The target is an eCIS core domain-containing protein from Sinorhizobium.

Target sequence: MFTKFTLVAVILSYPGSAIAACDSDENCSRCLISAFGSCQLTYEAVRPIVDAYRSSLAHQATGRWQSLPSEFSDQIRGKFPSIDLDHVRYATNIFTVHGQAITIGYQIYFPHEIDLREPDGKRLMYHELQHVVQYEDRGGVEPFLVEYIAKAIGKIVQKRSFNVHDDIDLEAEANKKADSVHSGGSASNL

Starting binder sequence: MSDEREREIEVLEELLEIVKSLKRQFEEDRDEFEEDYEEYIEEHGIGDPEEYRENYEDFEEKIEEAFEEAIERIEELLERMRR

Co-folded model of the target and the binder:
Amino acid sequence: MFTKFTLVAVILSYPGSAIAACDSDENCSRCLISAFGSCQLTYEAVRPIVDAYRSSLAHQATGRWQSLPSEFSDQIRGKFPSIDLDHVRYATNIFTVHGQAITIGYQIYFPHEIDLREPDGKRLMYHELQHVVQYEDRGGVEPFLVEYIAKAIGKIVQKRSFNVHDDIDLEAEANKKADSVHSGGSASNL
Amino acid sequence: MSDEREREIEVLEELLEIVKSLKRQFEEDRDEFEEDYEEYIEEHGIGDPEEYRENYEDFEEKIEEAFEEAIERIEELLERMRR
């Protein structure tokens, strides 16, 4: 019911008729992704939308930023060695598209309260922390977003469907990481 | 007109159609979300529904303006490149 409306889904909701020329390419290399300038041009074309969403998120989080509790970050530091967990900031009760948690760099926005003492809250945070890793690995917010948007558009063209969130390797990686970290903790409590 | 410039025009035309289609889909998703808002709030356990609605309305207004800006920028660029 509410699965269609994310920042990514807004970009991913294209019906595909104008991208017919990309259908034959494995990674949409003939279309927008095969040339560096075209990928950056694609991002620049949607930048007003990206900036508006980021501005909305940042405005809502003003005065609400929280650091990870030290007991939480100490428990998981070995699972996320490539990022500085002390720099992570999160905010709760933030309007997000489709009620999804959104990560921008080291900033994480949750649409509801989150309890990091509870298994569900921990798992959700592990997923978002893997996005922090992905941003760090790409050298910042813009390099990651350029890659993410390009992959999303490529999947839309390949599938001729806007329902591609779970088909993006970056999202699948975050889910897999969260499951791995979560299962390790859960197994000890059998 | 050079082959490179012609290819750039084709890319921009495709981007324009993508952004227009995204805007139409956003508006459809907006209408669905607003229709189902109370069910959404209950299902997701939103702690402050009134504040959440205000934040949504601010987001929606900003996004509508951003779509218009993105479309205008692409159309203006295309007009200049086709001269």

All structures and binding outcomes here are predictions, with no measurements behind them.

## Candidate 1

Do Y52I and K62H hurt binding relative to the reference, the best design so far?

Result: Yes, predicted binding is weaker. In binder helix 3, Y52 lay against target F95, a contact I52 does not keep, while H62 only grazes the target. Losing the aromatic pairing may be the cost.

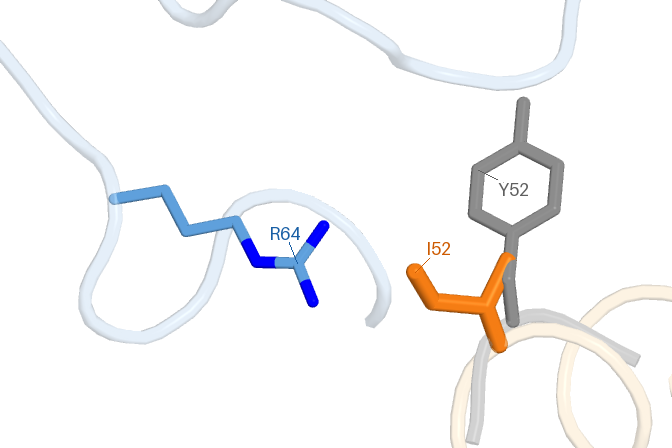
Y52I near target R64, with old side chains gray, new ones orange and target residues blue. The close-ups each come from a single predicted structure, whose polar contacts are dashed; the discussion ignores those that don't recur across predictions.

## Candidate 2

Do Y56F and I74L loosen the binder's hold?

Result: No, the modelled hold is about the same, and the reference stays. Binder F56 still meets target F95, and L74 still meets target A45, so both conservative changes preserve the nonpolar packing.

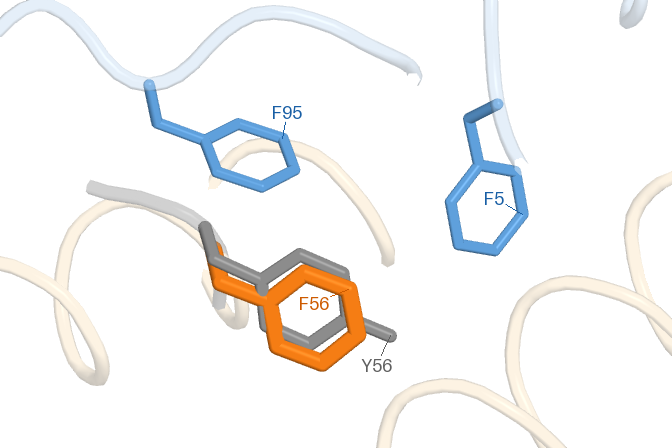
Y56F with target F5 and F95.

## Candidate 3

Would E17S, L22Y and E32K make the binder bind any differently?

Result: Yes, more weakly in the prediction. In binder helix 1, position 22 trades target I11 for A9 and F162 as the pose moves. Tyrosine may be too bulky here; the other changed positions have little target contact.

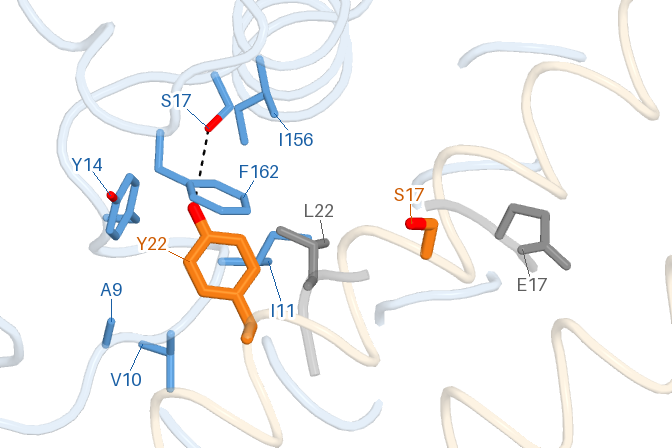
L22Y and E17S with target residues including A9, I11 and F162.

## Candidate 4

After R7A, V11Y and I63M, how well does the binder bind?

Result: Better, by prediction, and this becomes the reference. Binder V11 had no stable contact, but the longer Y11 hydrogen-bonds to target T42. M63 keeps isoleucine's packing against target A52 and Y53, and position 7 stays unengaged. The new bond plausibly helps, though no change is tested alone.

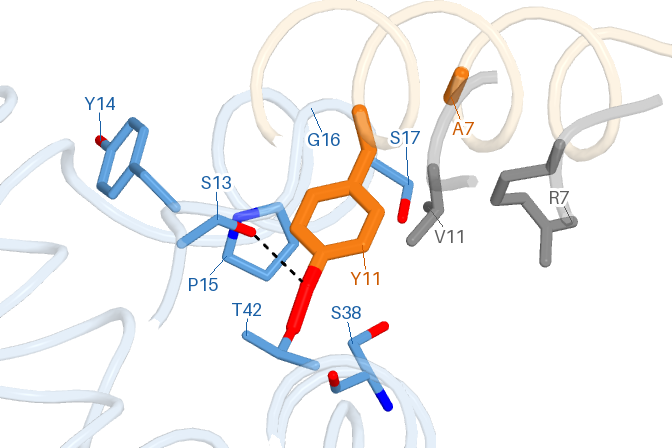
V11Y and R7A with target residues including Y14, S38 and T42.

## Candidate 5

Do S21G and R30K hurt binding?

Result: No, predicted binding is essentially unchanged, and neither is kept. Binder G21 gives up most of serine's contact with target F162, suggesting that contact is minor. Position 30 makes no lasting contact either way.

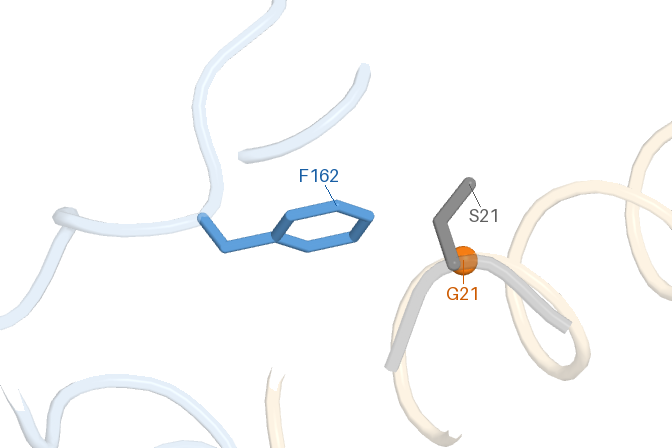
S21G with target F162.

## Candidate 6

Do L22M, E51Q and K62L weaken the binder's grip?

Result: No, the computed grip is similar, and the reference stands. Binder M22 keeps target F162. Q51 loses the salt bridge to target R64, and L62 exchanges a hydrogen bond to target S55 for packing on S56. Those polar links seem dispensable, unless the new packing compensates.

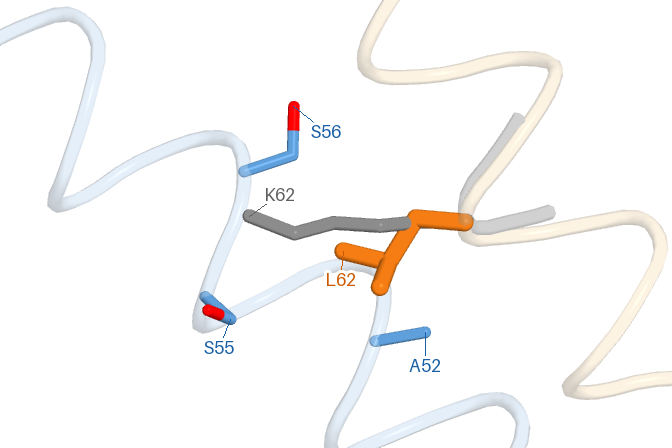
K62L with target A52, S55 and S56.

## Candidate 7

Would F26Y, Y52F and I74T alter binding?

Result: Hardly at all in the prediction, so none is adopted. Binder F52 retains target F95, suggesting the ring matters more than the hydroxyl. Position 26 remains marginal, and the smaller T74 only brushes target A45.

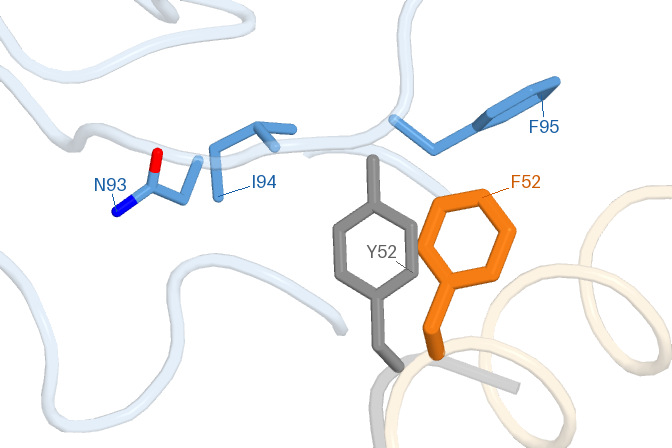
Y52F with target N93, I94 and F95.

## Candidate 8

How well does the binder bind after E43Q and A70M?

Result: Far less well, by prediction. Binder A70 rested on target I49; M70 also reaches A45, V46 and P48. With position 43 making no stable contact, the likely explanation is that methionine crowds a close fit between helices.

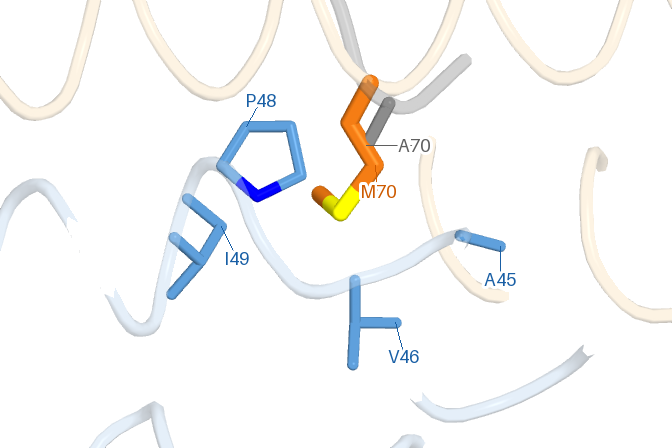
A70M with target A45, V46, P48 and I49.

## Candidate 9

Do L12V, F26L and F67Y hurt binding?

Result: No, modelled binding barely changes, and the reference holds. Binder Y67 keeps target I49 and adds a hydrogen bond to the backbone of target L7, but binder Y11 loses its bond to target T42. These may cancel; positions 12 and 26 shed only faint contacts.

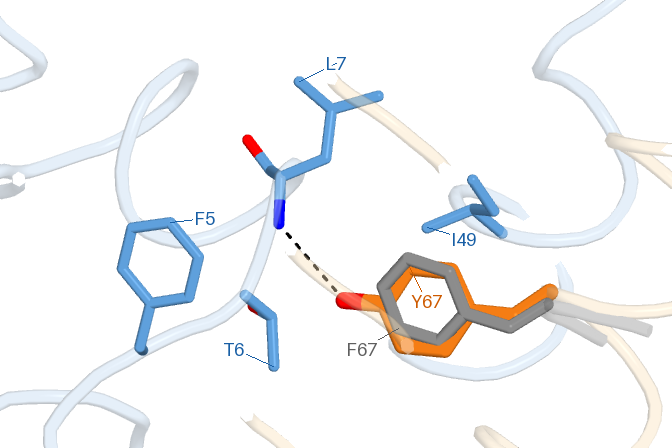
F67Y with target L7 and I49.

## Candidate 10

Do F59N and A66G reduce the binder's hold?

Result: No, the predicted hold is firmer, making this the reference. Binder N59 gives up phenylalanine's contacts with target Y53 and V97, but keeps S56 and F95 and hydrogen-bonds to S56. G66 only skims target P48 and I49, where alanine packed.

Smaller side chains may let the binder settle differently: its E14, I18 and I46 gain target V157, F162 and H112, respectively. Neither change can take sole credit.

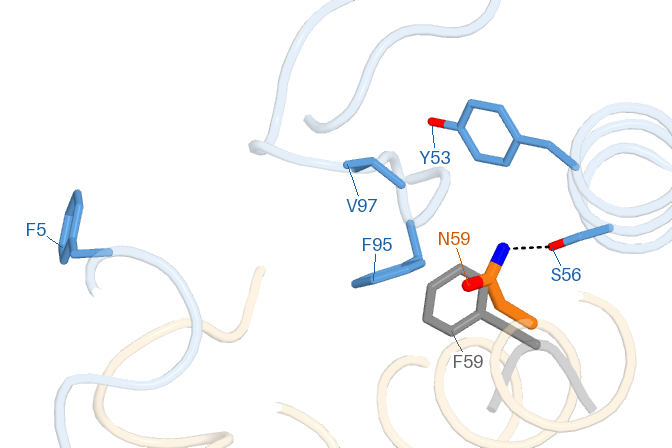
F59N with target Y53, S56, F95 and V97.

## Candidate 11

Would E14D, F33W and N59F change how the binder binds?

Result: Yes, it is predicted to bind more weakly. Binder F59 recovers its broad packing but loses the hydrogen bond to target S56. The shorter D14 no longer reaches target V157, and W33 picks up target F2. This fits a preference for N59 without proving it.

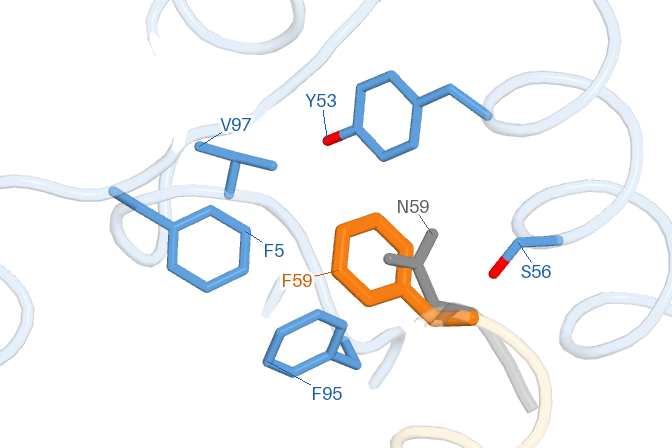
N59F with target Y53, S56, F95 and V97.

## Candidate 12

After F33H, E69V and R73I, how does binding fare?

Result: Worse, by prediction. Binder V69 and I73 still lie against target P48, but arginine's hydrogen bond to the backbone of target E44 is gone, and position 33 stays unengaged. The pose moves, costing contacts with target H112 and Q60, which may contribute.

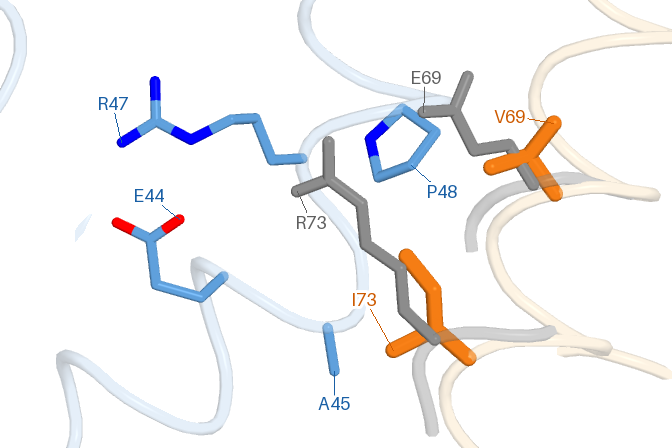
R73I and E69V with target E44, R47 and P48.

## Candidate 13

Do E38D and D58L hurt binding?

Result: No, computed binding is about level, and neither is retained. Binder L58 packs against target H59, which aspartate only grazed, while position 38 stays unengaged. Helix 1 loses target I153, V157 and F162, perhaps offsetting the gain.

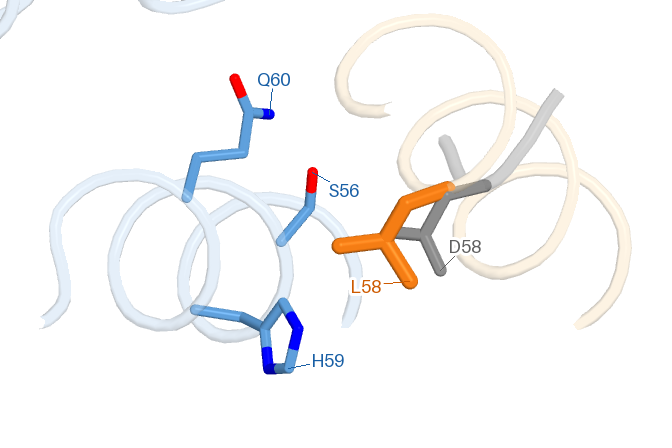
D58L with target S56, H59 and Q60.

## Candidate 14

Do L15Y, E17P and M63Q loosen the binder's hold?

Result: Yes, the predicted hold is far weaker. Binder position 15 leaves target I153 for T42, A45 and V46, and polar Q63 keeps target Y53 but loses A52. P17 makes no stable contact, but proline can distort a helix. Any of these could contribute.

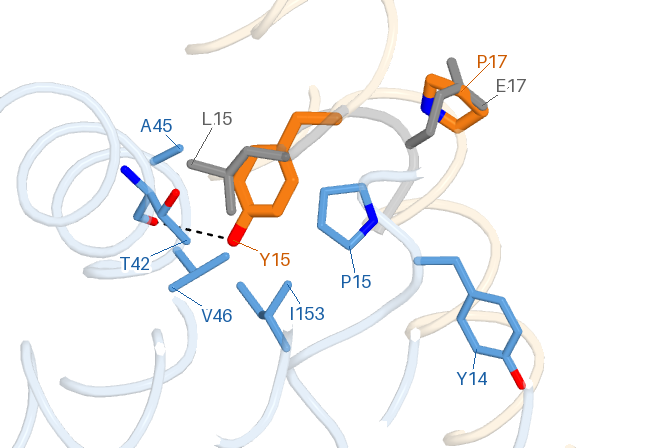
L15Y and E17P with target residues including T42, A45, V46 and I153.

## Candidate 15

Would L22V and G66R make a difference to binding?

Result: Yes, modelled binding is much weaker. Binder V22 keeps target F162 but loses I11. R66 presses on target P48, I49 and A52, while binder N59 and K62 lose packing on target S56. The long, charged arginine may wedge the helices apart.

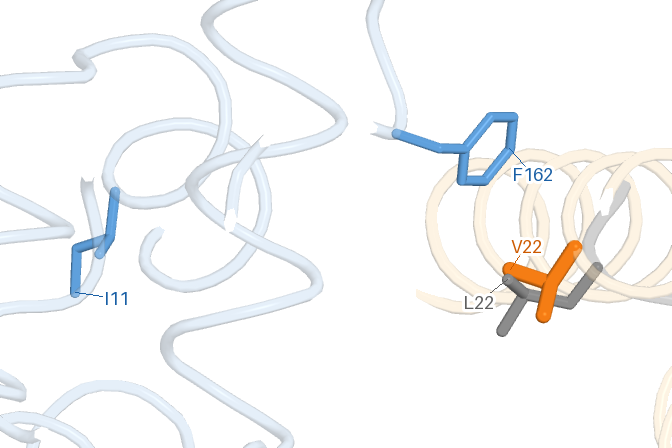
L22V with target I11 and F162.

## Candidate 16

How well does the binder bind with Y40E and Y56F?

Result: Less well, by prediction. Binder F56 keeps target F95, and position 40 has no stable target contact, so local contacts do not explain it. Since Y56F was tolerated earlier, Y40E may be disturbing the binder's helix 2; contacts with target H112, V157 and F162 are lost elsewhere.

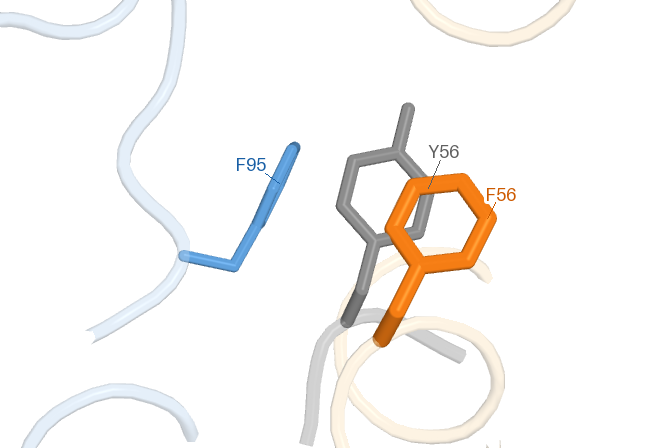
Y56F with target F95.

## Candidate 17

Do E32V and R73T hurt binding?

Result: No, predicted binding is much the same, and the reference remains. Position 32 stays unengaged. Binder T73 loses the bond to target E44 and packing on P48, but also ends an unfavorable approach to positively charged target R47. That bond therefore seems nonessential and is unlikely to explain candidate 12 alone.

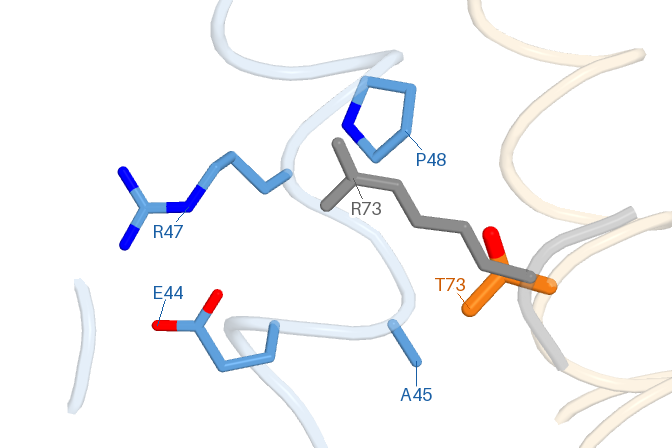
R73T with target E44, A45, R47 and P48.

## Candidate 18

Do L15A, E28N and N55D reduce the binder's grip?

Result: Yes, the computed grip is weaker. Binder D55 trades a hydrogen bond to target Q60 for a salt bridge to R64, and position 28 stays unengaged. A15 no longer reaches target I153, and helix 1 also loses contacts with target T42, V157 and F162, so removing leucine may be the main cost.

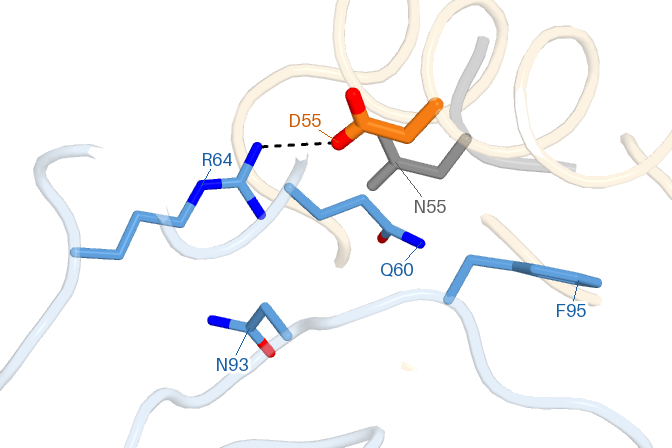
N55D with target Q60, R64 and F95.

## What the target wants

The best design is candidate 10, carrying R7A, V11Y, F59N, I63M and A66G. It is predicted to bind far better than the start, with a confidently modelled interface.

Final sequence: MSDEREAEIEYLEELLEIVKSLKRQFEEDRDEFEEDYEEYIEEHGIGDPEEYRENYEDNEEKMEEGFEEAIERIEELLERMRR

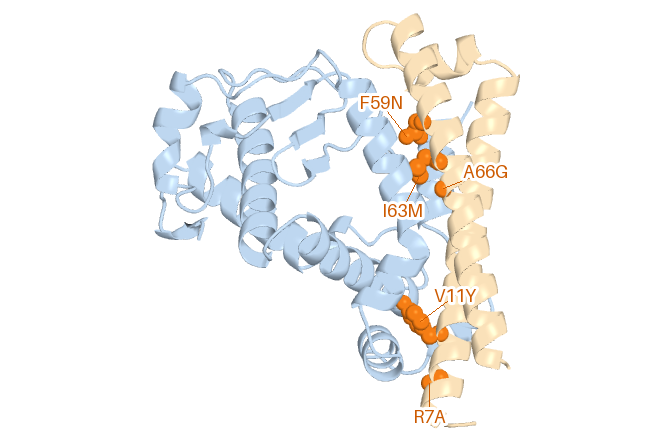
The final complex, with the target pale blue, the binder pale orange and changed side chains as orange spheres.

These preferences are inferred from combined changes. On binder helix 3, the predictions favor aromatic rings at 52 and 56 against target F95, asparagine at 59 bonding to target S56, and a nonpolar side chain at 63 against target A52 and Y53. Beside target P48 and I49, they favor small residues at 66 and 70, with an aromatic ring at 67.

On helix 1, they favor tyrosine at 11 reaching target T42, leucine at 15 and isoleucine at 18 against target I153, and leucine or methionine at 22 against target F162.

They disfavor bulk at 66 and 70, a much larger or smaller residue at 15, tyrosine or valine at 22, and proline within helix 1. Extra contacts alone do not reliably improve predicted binding.